# Substitutions in a minibinder against a Strongyloidea SCP domain-containing protein

The target is an SCP domain-containing protein from Strongyloidea.

Target sequence: MLKMVYDCTIEANALKHANICVYEHSKNEAQPAFGENLYRTTFSGLNKAIAAYQASYLWWRELRDYGVGPSNNFTLALVHRPEKDIAHYAQMAWDTSYKLGCAVVACPNFTYGVCQYGPSGNWIDNLIYTIGNPCSGCPKSYTCNVTEGLCEKK

Starting binder sequence: PKKKVSKDAYRVALKSIFNRGINIEIQIMKAMMKRSGVDEKAIKAFLPVATEFFKKLLKDMYDDDDDDDDDDDDDDKKLDKAEKELEKELKKLQ

Co-folded model of the target and the binder:
Amino acid sequence: MLKMVYDCTIEANALKHANICVYEHSKNEAQPAFGENLYRTTFSGLNKAIAAYQASYLWWRELRDYGVGPSNNFTLALVHRPEKDIAHYAQMAWDTSYKLGCAVVACPNFTYGVCQYGPSGNWIDNLIYTIGNPCSGCPKSYTCNVTEGLCEKK
Amino acid sequence: PKKKVSKDAYRVALKSIFNRGINIEIQIMKAMMKRSGVDEKAIKAFLPVATEFFKKLLKDMYDDDDDDDDDDDDDDKKLDKAEKELEKELKKLQ
């Protein structure tokens, strides 16, 4: 599993979308397209760090709340479960997505959080990540952080 | 079939996923503190606090695998308390 790296170019793209203040997925024309997680609260102008905490925790908590099943496969059946959205968690955990950029903006009636991921994840009938020993699939030019069990670029 | 892998391989995979979750949350937090105008020295001092906070929060999420009573009220109370504690620490930096 790759360690996520923060990317300022992706952040700028996330900010451009967030500034529109429309709670919908962006029309991302990048090639390859970025994956995208959206968050809104009912409080306009929430502190950016607090909003980041709320968004990232609630997105990741989908794993506990709803589960992904024992196969760890991102199937249409998984996606179509009513009231059990796990797509935010799946994108965060998507092991080939290694770049991240986010923006939090104060919209008129809500605080808007947008995170984008490159390369995009959430491909139907693909594993969210490969279950196995830590670092067992580290790409060329990556090394294992044995403490975290994540592949890091040197 | 609930599981495709041995319990040992599954347990080891959870470590990597746990640490990826922490890594993502910390990077987002750091970036948003920076965009809020928090001084870089203050951000560096806060990151260990935030890391320990997320470790505790996510550890509770993964450690409840054997408790099938599904007392989600306790988890919601822990989340609310943790958020208030994080908010208090963030206010000290402003």

All structures and effects on binding described here come from computation, not experiment.

1. A13S+R35E+F54L is predicted to be neutral, so the starting design remains the parent sequence. Binder S13 only grazes target I131, and L54 keeps the phenylalanine's contact with target Y53. Reversing the charge at position 35 removes a salt bridge to target E11, which suggests that this pairing is dispensable here.

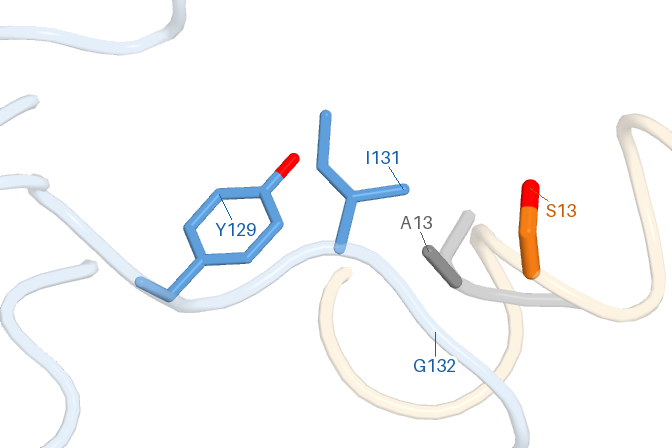
A13S beside target Y129, I131 and G132, with the old side chain gray, the new one orange and target residues blue. Only one of the repeated predictions is pictured each time, with dashes for its possible hydrogen bonds; some don't hold up in repeat predictions, and the text doesn't count them.

2. A9G+Y62T+D75N ranks level with the parent sequence and is not kept. The binder gives up the hydrogen bond from Y62 to target W60 and the salt bridge from D75 to target R64, while position 9 stays peripheral. Either these bonds contribute little, or a new contact between binder L58 and target W60 compensates.

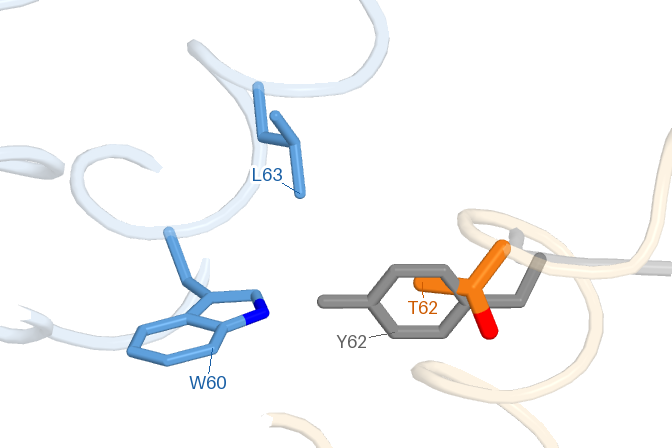
Y62T with target W60 and L63.

3. V12K+I17L+E25M is predicted to strengthen binding and becomes the parent sequence. In the binder's first helix, L17 stays against target M1, W60 and Y129 while exchanging A93 for Y89. Binder M25 keeps target S56 and now reaches W60, as does binder L58, whereas K12 sits more loosely against target N133 and P134 than valine did. Replacing a carboxylate with a nonpolar chain near the tryptophan plausibly helps, although no substitution is tested alone.

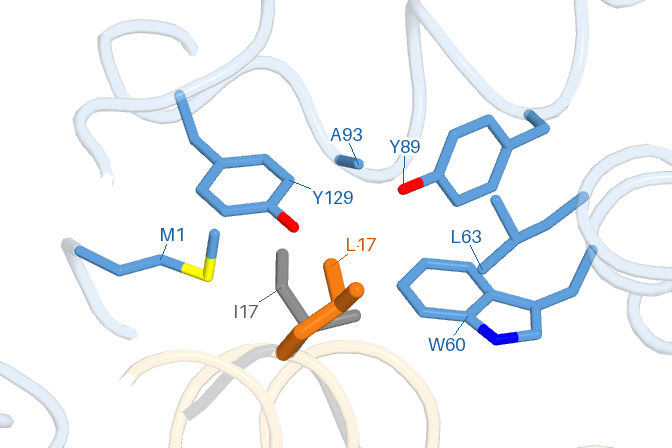
I17L among target M1, W60, Y89, A93 and Y129.

4. R20V+M61D+L86V ranks lower and is discarded. Binder R20, in the first helix, hydrogen-bonds to the backbone of target L2, M92, W94 and S97. Valine's side chain cannot do this, and the binder shifts position. Binder D61 also trades contacts with target W60 and R61 for a salt bridge to R64, and V86 loses target Y53, so the cost may be shared.

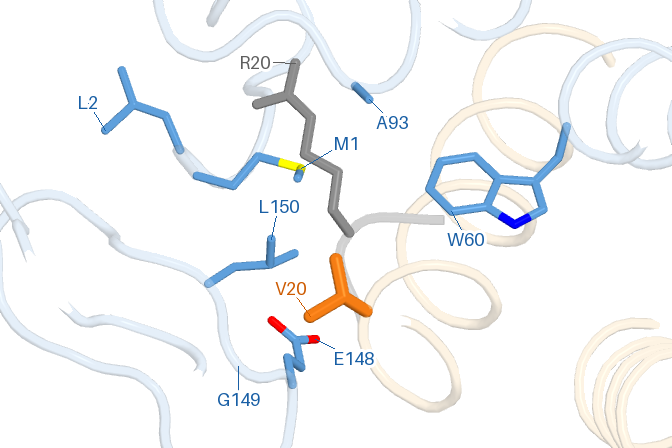
R20V near target M1, L2, G149 and L150.

5. L17W+R20M+A82L is predicted to be harmful, and the parent sequence stands. Binder W17 gains a hydrogen bond to target Y129, but M20 makes none of the arginine's bonds, and L82 finds no lasting contact. The binder moves again, probably because position 20 no longer anchors it, though the bulky tryptophan may contribute.

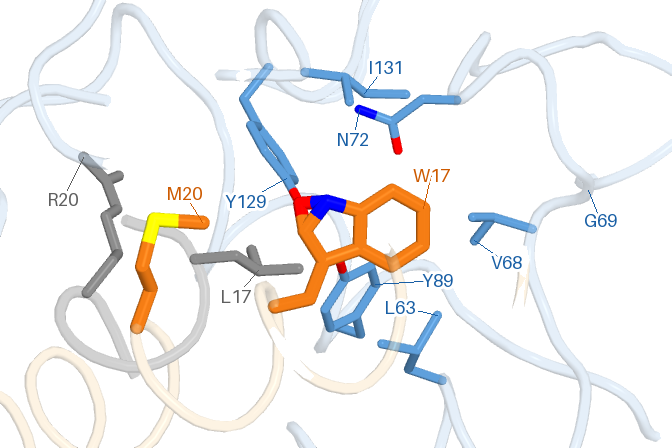
L17W+R20M with target L63, Y89, Y129 and I131.

6. S16I+G21Y+S36I is predicted to weaken binding and is dropped. Binder I16 lacks the hydroxyl that bonded to the backbone of target G149. Binder Y21 gains contact with target S56, W60 and M92, and I36 with target K48, but binder M25 loses W60. The added bulk may disturb a helix that already lies close to the target.

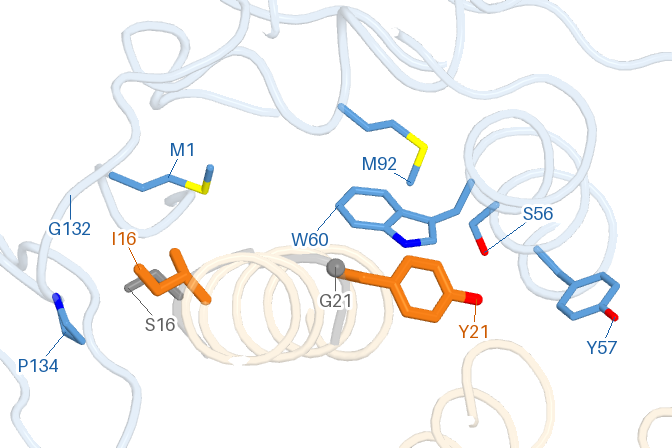
S16I+G21Y with target M1, S56, W60, M92 and P134.

7. R20F+N23Q+M61Q ranks below the parent sequence, which is retained. The ring of binder F20 lies against target M1, W60, A93 and L150, but this nonpolar contact apparently cannot replace the arginine's hydrogen bonds. The binder shifts, position 23 loses its bond to the backbone of target M4, and Q61 retains only target R64.

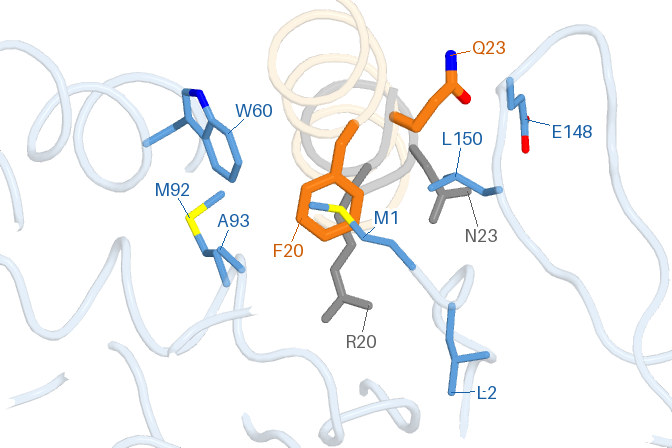
R20F+N23Q among target M1, W60, A93, E148 and L150.

8. G21L+M29I+M32L is predicted to be strongly deleterious and is rejected. The branched replacements cover less of the target than the flexible methionines: binder I29 loses target Y53, and L32 loses target A52, C102 and A103. Binder L21 meets target W60 and M92 while M25 loses W60, as happened with tyrosine at 21. Both crowding and lost packing may matter.

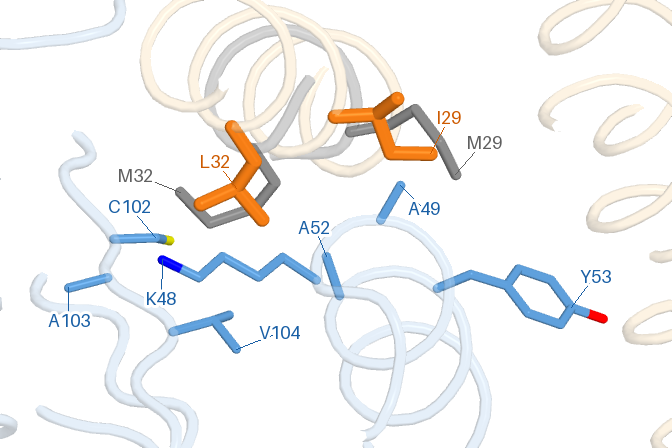
M29I+M32L beside target K48, A49, A52, Y53, C102 and V104.

9. R20W alone is predicted to weaken binding and is not adopted. The tryptophan rests against target M1, A93 and Y129, but the bonds to the target backbone vanish and the binder is displaced. This variant isolates position 20, and suggests that the site needs arginine's spread of hydrogen-bond donors more than it needs bulk.

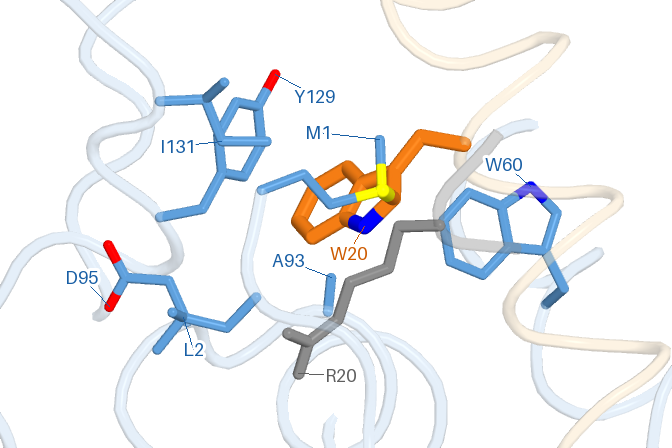
R20W near target M1, L2, A93 and Y129.

10. K4N+A13N+G21A ranks higher and is carried forward as the parent sequence. Where alanine simply touched target I131, the amide of binder N13 bonds to the backbone of target T130 and G132. Binder A21 sets a methyl group against target W60, perhaps filling a space too small for leucine or tyrosine. In the N-terminal loop, N4 reaches target L63, and binder K3 bonds to the backbone of target R64 and V68. Any of these could contribute.

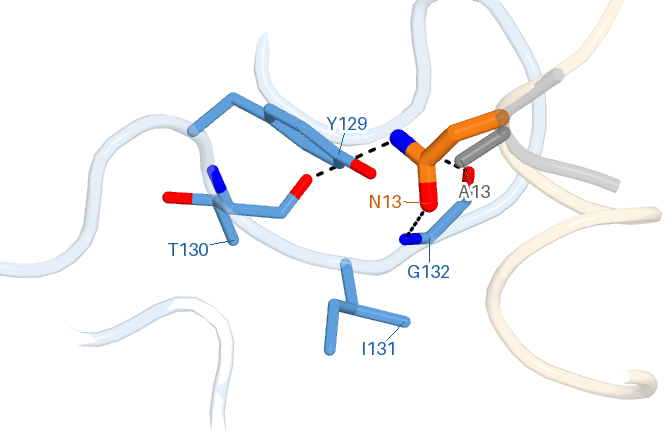
A13N with target Y129, T130, I131 and G132.

11. K15N+N23D+L86F is predicted to be harmless, but does not replace the parent sequence. Binder N15 bonds to the target backbone at T147 and E148 instead of V146. Binder D23 keeps the bond to target M4 and adds a salt bridge to target K3, while F86 stays on target Y53. These gains may be offset by the loss of the bonds made by the binder's own K3.

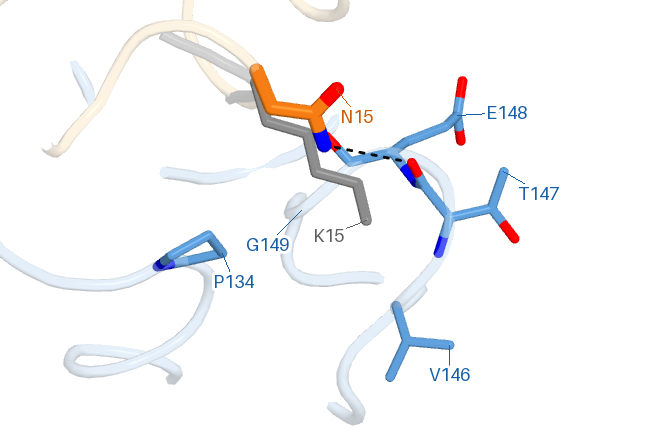
K15N beside target P134, V146, T147 and E148.

12. N4K+K12I+Y62A leaves predicted binding about the same, and the parent sequence is unchanged. Binder K4 loses target L63, I12 touches target I131 instead of G132, and Y62 has no persistent contact to lose. Since restoring lysine at position 4 is tolerated, the gain in variant 10 may owe more to N13 or A21.

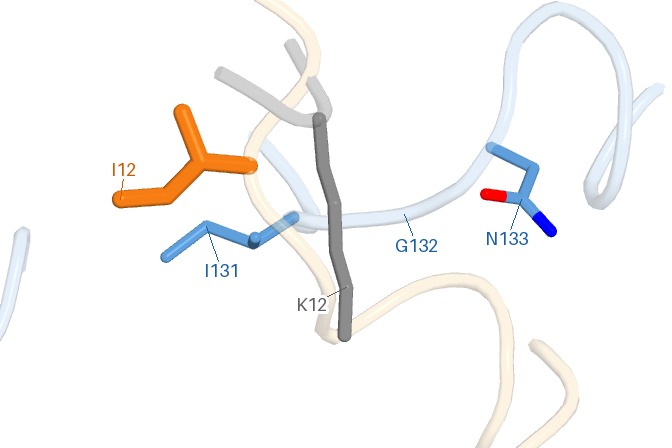
K12I with target I131, G132 and N133.

13. M32E is predicted to be beneficial and gives the new parent sequence. The glutamate, late in the first helix, gives up methionine's contacts with target A52, C102 and A103, but lies against K48 and A49 and hydrogen-bonds to the backbone of V104. That bond, which neither methionine nor leucine made, is a likely reason for the gain. The positive charge of target K48 may also suit a carboxylate.

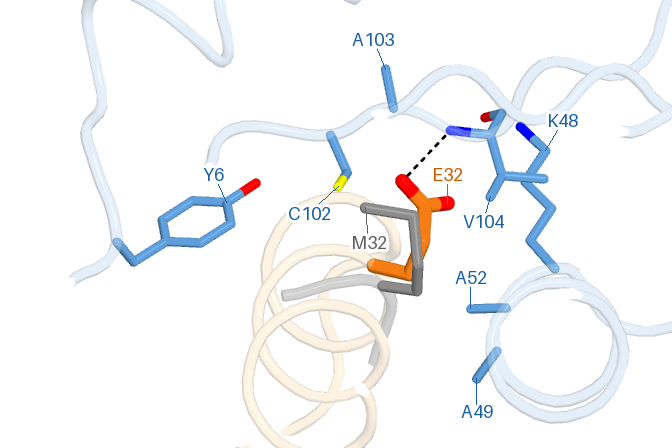
M32E among target K48, A49, A52, C102, A103 and V104.

14. K3E+V5L+K7D ranks lower and is set aside. In the parent sequence, binder K3 and V5 pair with the backbone of the target loop at V68 and G69. Now E3 detaches, L5 moves to target L63, and neighboring binder N4 loses its hydrogen bonds. Position 7 makes no lasting contact in either form, so release of the loop is the likelier cause.

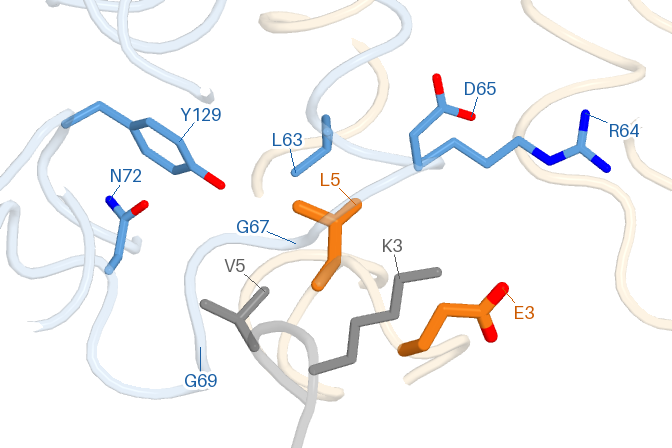
K3E+V5L with target L63, R64, G67, G69 and N72.

15. R20G+R35S+L86I is predicted to weaken binding greatly and is discarded. Glycine removes the whole hydrogen-bond network of binder R20, and S35 loses both the salt bridge to target E11 and a bond to the backbone of target C102. Binder I86 keeps target I50 and Y53. Given variants 1 and 9, losing R20 is probably the main cost.

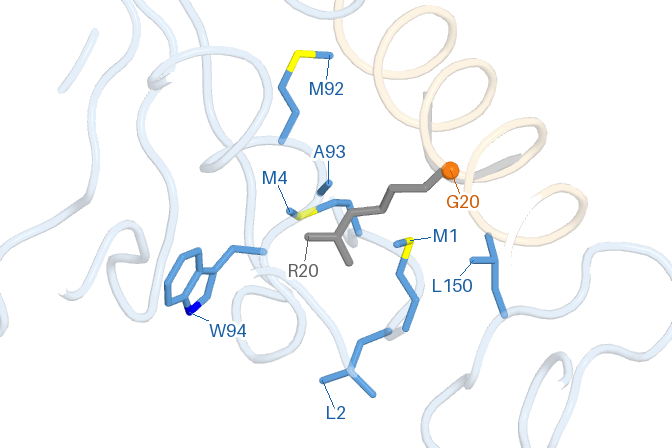
R20G near target M1, L2, M92, W94 and L150.

16. L57I is predicted to be deleterious, so the parent sequence is kept. In the binder's second helix, leucine spans target Y53 and Y57, whereas isoleucine reaches only Y57. Binder M25 also loses target Y53. The two side chains are the same size, so branching nearer the backbone appears to fit these rings less well.

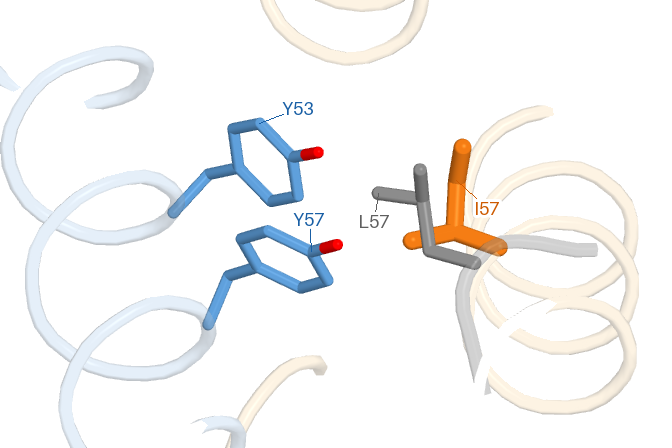
L57I beside target Y53 and Y57.

The best design overall is variant 13, which ranks far higher than the starting binder and carries K4N+V12K+A13N+I17L+G21A+E25M+M32E.

Final binder sequence: PKKNVSKDAYRKNLKSLFNRAINIMIQIMKAEMKRSGVDEKAIKAFLPVATEFFKKLLKDMYDDDDDDDDDDDDDDKKLDKAEKELEKELKKLQ

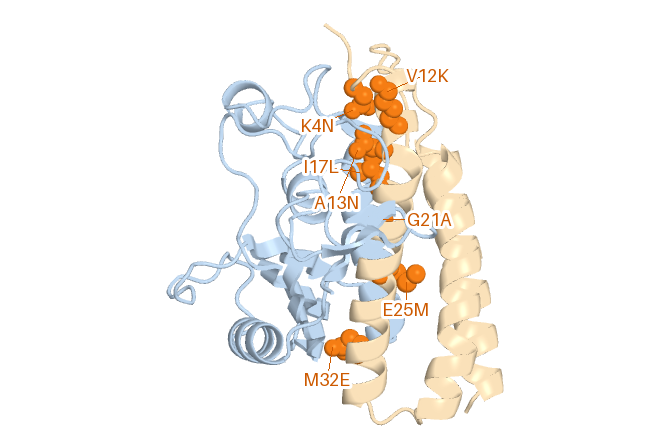
The final complex, with the target pale blue, the binder pale orange and side chains that differ from the start as orange spheres.

The predictions favor a binder whose first helix offers polar side chains to the target's exposed backbone. Arginine at 20 and glutamate at 32 have the clearest support, each from a single substitution, and binder N13, S16, N19, N23 and Q27 make bonds of the same kind. Between them, the favored design is nonpolar: L17 and a small A21 face target W60, and I24, M25, I28 and M29 cover the adjoining surface. Beyond this helix, the predictions favor leucine at 57 against target Y53 and Y57, and an N-terminal loop that pairs with the target backbone around V68 and G69.

The substitutions to avoid are those that replace binder R20, even with a large aromatic residue, or put isoleucine at 57. Bulky residues at 21, branched residues at 16, 29 and 32, and an acidic N-terminal segment also appear unfavorable, although that evidence comes only from combined substitutions.